Reading a nanobody interface on glycosyltransferase EpsH

The target, bacterial glycosyltransferase EpsH: MISVIIPAYNATKTIGACLKSVFAQSYKDIEVIIVNDGSTDDLNSALLCVTGKFVVYEQDNQGAPAARNFGFKQSHGESVIFLDADIIMNPKMLEKLHLALKADPEAAFAYSSFYWGWKKFKLWLFSYEKLKEMPYIHTSALIRREVFPGFDIGIKKFQDWDLFLTIAENDGKGVFIAEPLFKVTAKGTMSSWLPSFVYRLPFLRFRAKDKYLEAKEIIRKKHRI

The starting nanobody: EVQLVESGGGVVQPGGSLRLSCAASGFTFSTYIMSWVRQAPGKGPEWVSWINPGGFSTFYADSVKGRFTISRDNSKNTLYLQMNSLRPEDTALYYCARDGGWRPGRPSKYSSQGTLVTVSS

A model of the two together, with the target as the first chain:
């Protein structure tokens, strides 16, 4: 069984399409856990319109890492995937990720290429050396339950980089599927945080460059890289 | 250098309790899987328990389930093993290890020297 864990904050405009892609998966042995992280929009009304079996948990707003950790604690799947509420999955995504993990007992997680808006992120084979240089693995990877270390809620930026560095430091490697298995919608409602790879996009410039470098140094210091 | 220093061993009667501690230094404790291993007299090493870096997931050998609890305090770089309802067959040298990987029971490069736990009347 795969646990699909969806942190949601003000995701009324995107959650419906996200969940529709979840329930359209060819892999059917799933549980769907939504953590409403103190949304101030009409999220619950959007959820009433969705056909499918899922559980919703409520919490005061604490950010996506805390919401993901809480959703994990409620989950029972042998593997987990953290799916942001603005992602649309390819119908074969969970099946392909599951089969990749099953075929390689030494792999700790499976990840794929993806689209963000119009841009394809091809990525590359897992390399711990490349991961130490830069974040490149999206949080929407299929992770073995026993491998998941928890998100460090004290890390304000680069939570995905911190996650995969921690997995790699414990002899965890990824198996890569060179196919774009999901799409991050560029026009959807923004979550309360951004994935680490967004800060490296050449066509998206963030005005807080000093805060980006400061956050990067926090990760480098924690992992001694 | 990586250092693991355990404490809390001793002699206890059957049904008693002990708490083992393992102080870690020389590495970022909060990012590593930690484990407890024991070796009874005349036997090979036995994996006892495992805890992931965040403390979310714990695993136990069937022989200790429901009696032993592994925990960690990442702010103090310390690993713990609470041992309750102790039995004579729990008598062993107990040591902590930085696990050899995410799979339990793999050999570890870094382990403590060990603390003796003796359960006898």

The site centres on the target's Arg144 to Gly150 and a helix bearing Thr166, Glu169 and Asn170. Around these lie a helical patch of Asn69, Phe72 and Lys73, the Pro105 to Ala108 loop, and Lys222 and Arg224 near the chain's end. Numbering runs sequentially along each chain, without an antibody scheme. Every structure and every effect on binding here comes from computation, and none is measured. Each variant is compared with the reference, the best design so far, which is initially the starting nanobody.

1. Q: The binder's Thr28 hydrogen-bonds to the target's Arg224 and Lys222 backbone, while its Gly100 grazes Asp171. What would you expect Thr28→Leu + Gly100→His to do to binding? A: Probably weaken it, by the prediction, so the reference stays. The variant cannot be placed reliably on the target, leaving its contacts unknown. Leucine lacks threonine's hydroxyl and histidine needs more room than glycine, so either edit could be responsible.

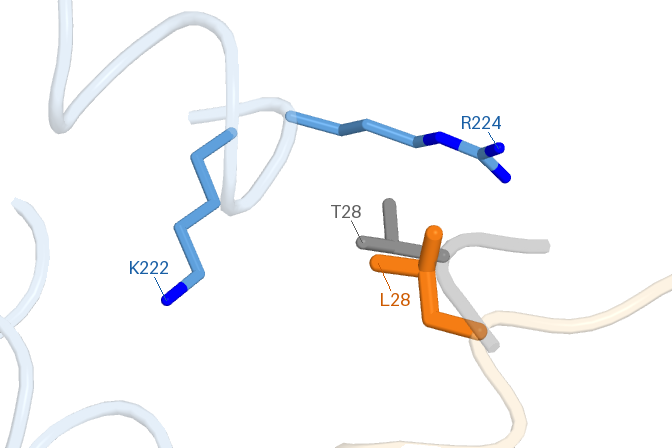
Thr28→Leu, with the old side chain in gray, the new one in orange, and the target's Lys222 and Arg224 in blue. Each close-up shows one of several predicted models, with close polar atoms joined by dashes; some don't hold up in repeat predictions, and the text doesn't count them.

2. Q: The binder's Gly54 makes a backbone-to-backbone hydrogen bond with the target's Pro149. Does Gly54→Val improve binding? A: Yes, predicted binding improves greatly, and this becomes the reference. Valine keeps the bond and rests against Pro149 and Gly150. The binder's Asn52 also gains packing and a hydrogen bond with Pro149, and its Gly26 backbone bonds to Arg224. A compact nonpolar side chain probably fills space that glycine leaves empty and may steady the binder's loop.

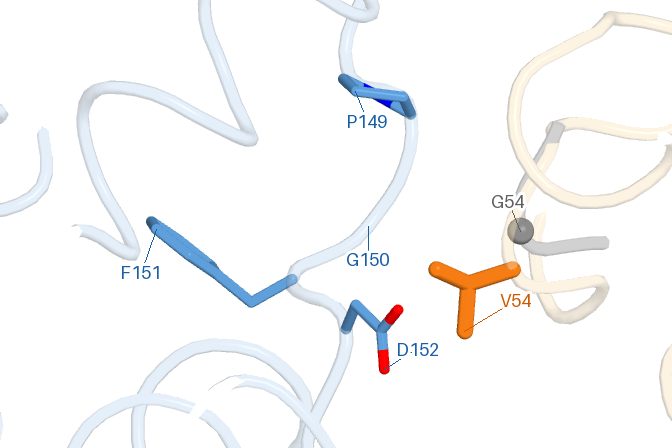
Gly54→Val beside the target's Pro149, Gly150, Phe151 and Asp152.

3. Q: The binder's Phe27 only brushes the target's Arg224. Where does Phe27→Ser stand relative to the reference? A: Behind it in predicted binding, so Phe27 stays. Serine brushes Arg224 too, but the binder's Tyr32 no longer lies against the target's Glu169. The phenylalanine may support its own loop, positioning other residues for contact.

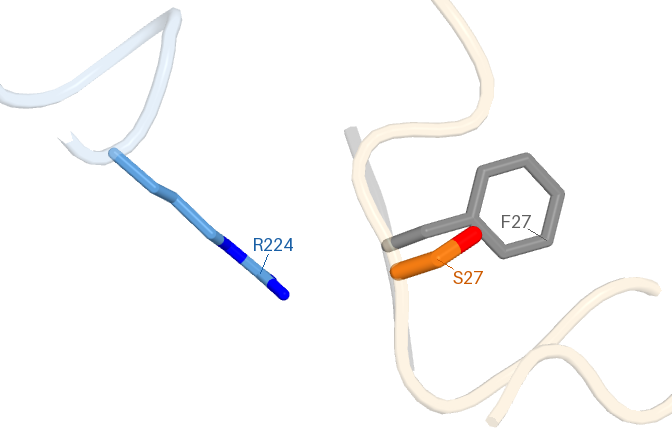
Phe27→Ser with the target's Arg224.

4. Q: The binder's Val54 bonds to the target's Pro149 backbone and sits against Pro149 and Gly150. What is the effect of Val54→Lys on binding? A: Strongly negative, as computed, and valine is kept. No dependable arrangement of the complex emerges, so the reason is conjecture: a long, charged side chain may fit poorly where a short, nonpolar one nestles against the loop.

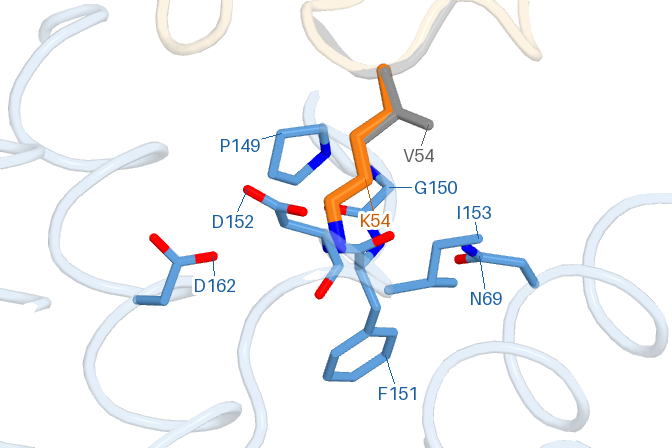
Val54→Lys, with the variant laid onto the earlier design's pose, near target residues including Pro149, Gly150 and Asp152.

5. Q: The binder's Trp102 lies against the target's Ala108, Arg144, Glu146 and Val147, and its backbone bonds to that of Asn170. Up, down or flat: binding after Trp102→Ala? A: Roughly flat in the prediction, and the reference stands. Alanine keeps the backbone bond and gives up the packing. Despite its broad contact, the ring seems to contribute little on balance.

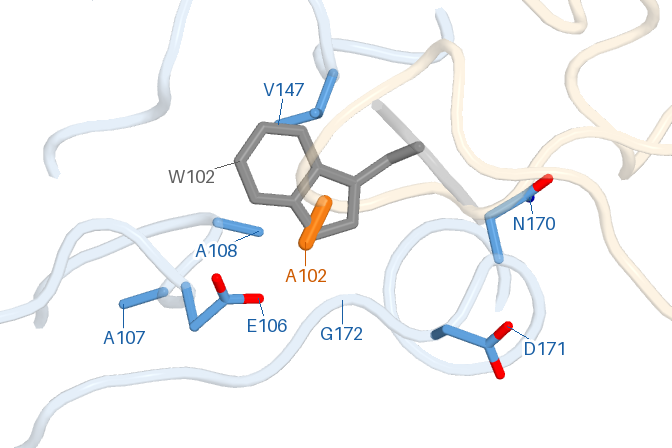
Trp102→Ala among target residues including Ala108, Val147 and Asn170.

6. Q: The binder's Ile33 touches the target's Asn170 and hydrogen-bonds to it through its own backbone. Is binding diminished by Ile33→Phe? A: No, it is predicted to be enhanced, and Phe33 joins Val54 in the reference. The Asn170 contacts persist, and the ring also reaches Val147 and Pro149. Covering these nonpolar side chains is the likely benefit.

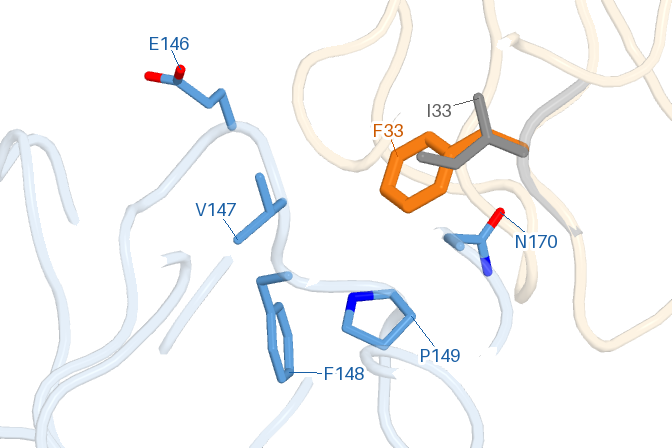
Ile33→Phe with the target's Glu146 to Pro149 and Asn170.

7. Q: The binder's Gly105 has no lasting contact with the target. What should Gly105→Asn do to binding, if anything? A: Probably nothing: the prediction is about the same, and the edit is set aside. Asparagine finds no regular partner either, and the loop apparently has room for it.

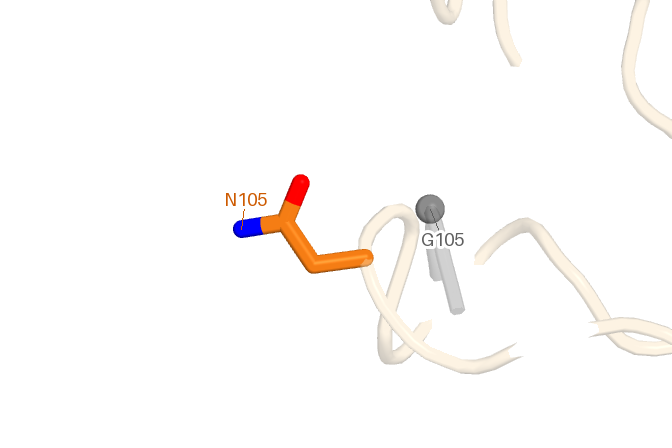
Gly105→Asn, with the old binder laid onto the new pose and no target residue near enough to draw.

8. Q: The binder's Thr28 touches the target's Lys222 and hydrogen-bonds to its backbone and to Arg224. The binder's Arg103 bonds to the target's Pro105 backbone but sits near the similarly charged Arg144. Does Thr28→Trp + Arg103→Glu improve binding? A: No, predicted binding declines sharply, and both edits are dropped. Trp28 touches Lys222 without either hydrogen bond, and Glu103 makes no persistent contact. The binder's Gly26 also loses Arg224, and its Thr31 and Tyr32 lose Glu169. The bulky tryptophan may displace this loop, though the two edits' effects cannot be separated.

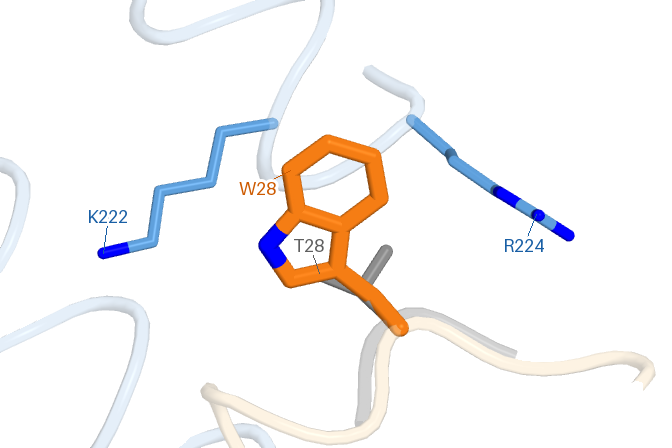
Thr28→Trp beside the target's Lys222 and Arg224.

9. Q: The binder's Gly26 backbone bonds to the target's Arg224, and its Tyr32 rests on Glu169. Where does Gly26→Glu + Tyr32→Phe stand? A: About level with the reference in modelled binding, so neither edit is adopted. Glu26 only skims Arg224, forming no salt bridge, while Phe32 still rests on Glu169. Unless the edits offset each other, the lost bond and the tyrosine hydroxyl seem to matter little.

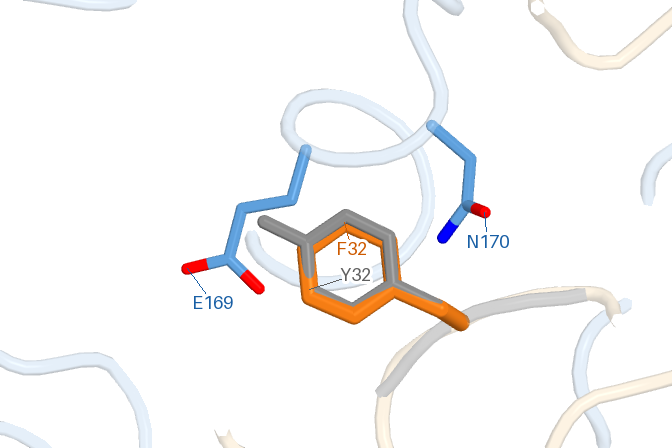
Tyr32→Phe with the target's Glu169 and Asn170.

10. Q: The binder's Phe56 nestles among the target's Asn69, Phe72, Lys73, Phe148 and Gly150. What is the effect of Phe56→Thr? A: Strongly negative for predicted binding, so Phe56 stays. Threonine holds no consistent contact with the target. It is probably too short to fill the space between helix and loop, where the ring meets aromatic partners.

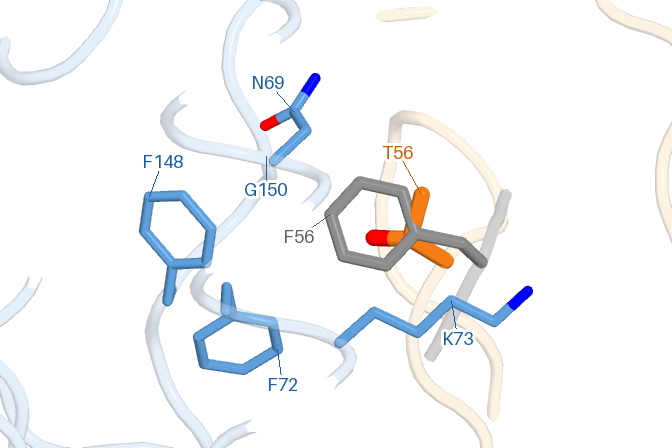
Phe56→Thr with the target's Asn69, Phe72, Lys73, Phe148 and Gly150.

11. Q: The binder's Phe33 covers the target's Val147, Pro149 and Asn170, with a backbone bond to the last. Up, down or flat after Phe33→Tyr? A: Computed binding goes down, and phenylalanine remains. Tyrosine keeps the Pro149 and Asn170 contacts but trades packing against Val147 for a hydrogen bond to its backbone. The binder's Arg106 also gains a salt bridge with the target's Asp171. Taking a hydroxyl out of water may cost more than these new bonds repay.

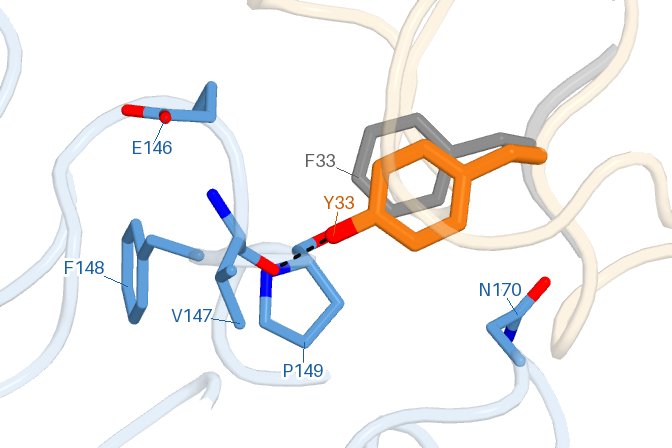
Phe33→Tyr with the target's Glu146 to Pro149 and Asn170.

12. Q: The binder's Ser57 just reaches the target's Phe72. Is binding diminished by Ser57→Asn? A: No, it is predicted to be about the same, and the reference is unchanged. Asparagine leans on Phe72 and bonds to the Arg145 backbone. The binder's Phe59 gains contact with Glu146, while its Gly26 loses the bond to Arg224. These gains and losses may roughly cancel.

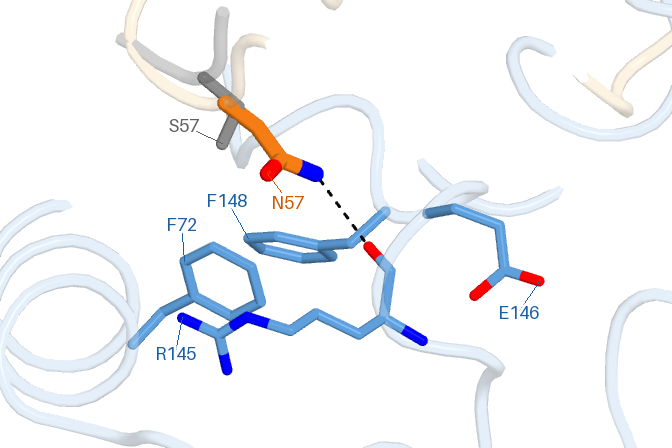
Ser57→Asn beside the target's Phe72, Arg145, Glu146 and Phe148.

13. Q: The binder's Trp102 now contacts the target's Ala108, Arg144 and Val147, and shares a backbone bond with Asn170. What would you expect from Trp102→Phe? A: Probably no change in binding, the computation says, and tryptophan stays. Phenylalanine loses the bond and the Arg144 contact, and lies against Glu106, Ala107, Ala108, Val147, Asp171 and Gly172. Together with the alanine result, this suggests a permissive position.

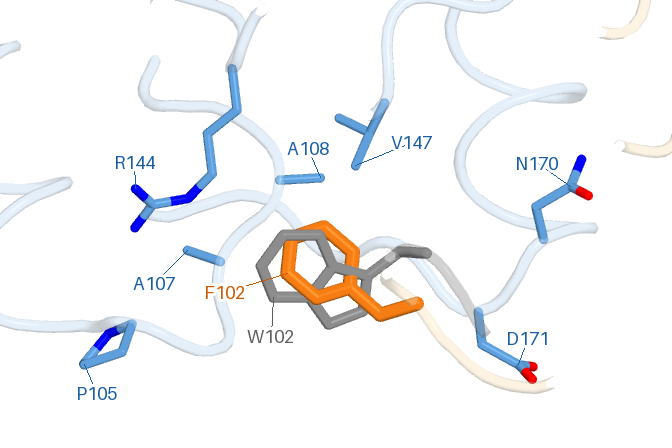
Trp102→Phe among target residues including Ala108, Arg144, Val147 and Asp171.

14. Q: The binder's Ser57 grazes the target's Phe72, and its Pro104 has no regular target partner. Does Ser57→Asn + Pro104→Arg improve binding? A: Yes, predicted binding improves, and both edits enter the reference. Asn57 rests on Phe72 and bonds to the backbones of both Arg145 and Phe148, while Arg104 makes no sustained contact. The binder's Gly26 loses its bond to Arg224, and its Thr28 packs no longer against Lys222. Since Ser57→Asn alone is neutral, Pro104→Arg appears to contribute, by itself or in combination. Altered loop flexibility or charge could be involved, but the contacts do not show how.

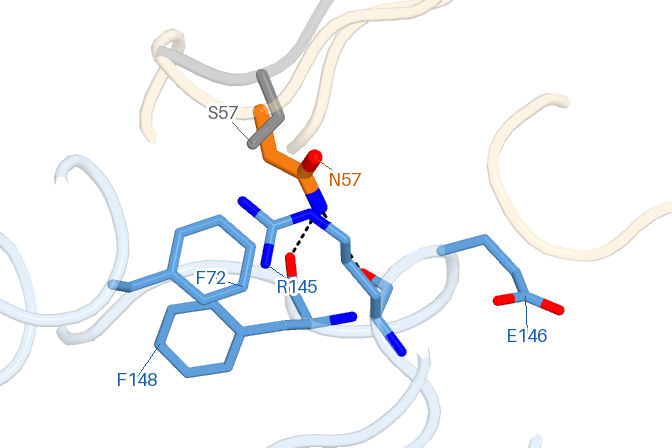
Ser57→Asn in the paired variant, with the target's Phe72, Arg145, Glu146 and Phe148.

15. Q: The binder's Phe56 still sits among the target's Asn69, Phe72, Lys73, Phe148 and Gly150. Where does Phe56→Trp stand? A: Behind the reference in expected binding, so it is not kept. Tryptophan touches the same residues, but the binder's Thr31 loses its bond to Glu169 and its Pro53 loses contact with Thr166. The larger ring may fit only by nudging the rest of the nanobody out of place.

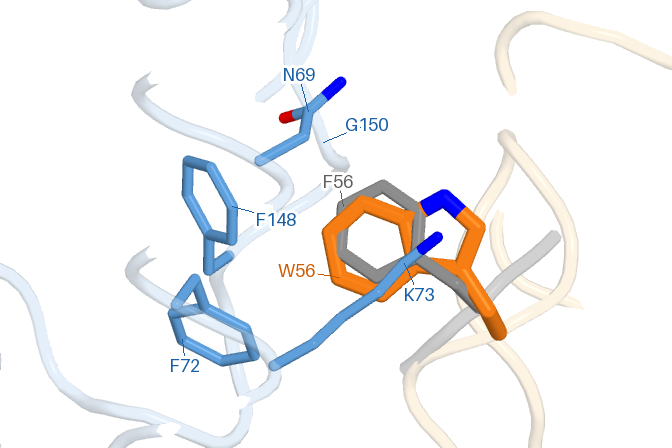
Phe56→Trp with the target's Asn69, Phe72, Lys73, Phe148 and Gly150.

16. Q: The binder's Phe33 spans the target's Val147, Pro149 and Asn170. What is the effect of Phe33→Gly on binding? A: Negative, as modelled, and the reference holds. At this position only the backbone bond to Asn170 survives, and the binder's Thr31 loses its bond to Glu169. New contacts from the binder's Phe59 to Glu146 and its Arg103 to the Pro105 backbone apparently cannot replace the ring's nonpolar cover.

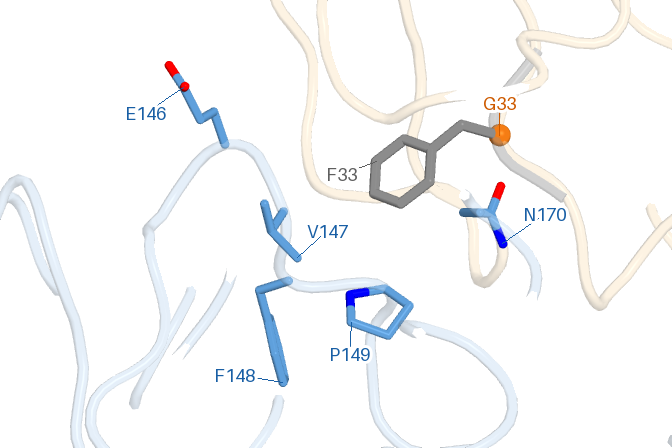
Phe33→Gly with the target's Glu146 to Pro149 and Asn170.

17. Q: The binder's Phe56 occupies the patch around the target's Phe72 and Phe148, while its Trp102 touches Ala108 and Val147. Up, down or flat after Phe56→Asp + Trp102→Val? A: Far down in predicted binding, and neither edit is kept. Asp56 merely brushes Asn69, Val102 retains Val147, and the binder's Asn57 loses its bond to the Phe148 backbone. The single edits at these positions make the short, charged Asp56 the likelier cause, although this pair does not isolate it.

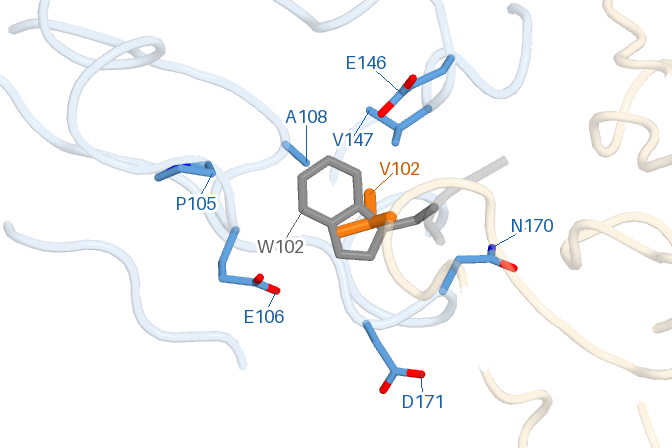
Trp102→Val among target residues including Ala108, Val147 and Asn170.

The best design is variant 14, carrying Ile33→Phe + Gly54→Val + Ser57→Asn + Pro104→Arg. It is predicted to bind far better than the start, and its interface is modelled with confidence.

Its sequence: EVQLVESGGGVVQPGGSLRLSCAASGFTFSTYFMSWVRQAPGKGPEWVSWINPVGFNTFYADSVKGRFTISRDNSKNTLYLQMNSLRPEDTALYYCARDGGWRRGRPSKYSSQGTLVTVSS

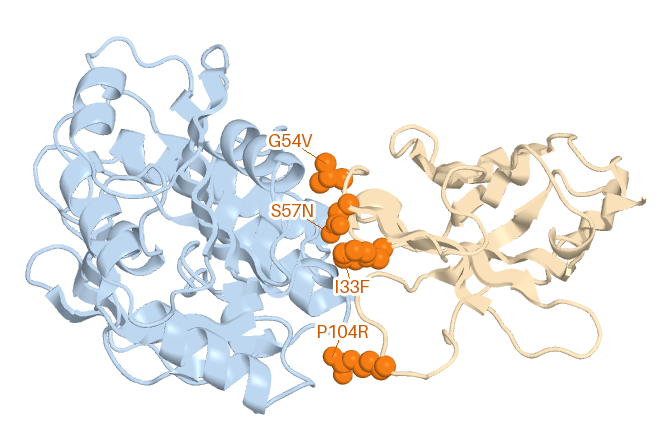
The whole final complex, with the target pale blue, the binder pale orange, and side chains that differ from the start as orange spheres.

What, then, does EpsH want from a binder? The predictions favor well-sized nonpolar side chains around its Val147 to Gly150 stretch. At binder position 54, that means compact valine against Pro149 and Gly150, in preference to glycine or lysine. At 33, phenylalanine covers Val147 and Pro149 and outdoes isoleucine, tyrosine and glycine. At 56, phenylalanine suits the patch around Phe72 and Phe148, where threonine seems too small and tryptophan too large.

Hydrogen bonds surround this core. The favored design keeps the binder's Thr28 facing Lys222 and Arg224 and its Thr31 facing Glu169 and Asn170, with Phe27 as a likely support for their loop. Its Asn57 reaches the target's backbone, with a predicted gain seen only alongside Arg104. Binder positions 102 and 105 tolerate the single edits tried. The predictions argue against putting charge or a hydroxyl into the nonpolar core, removing its rings, or assuming that extra contacts mean tighter binding.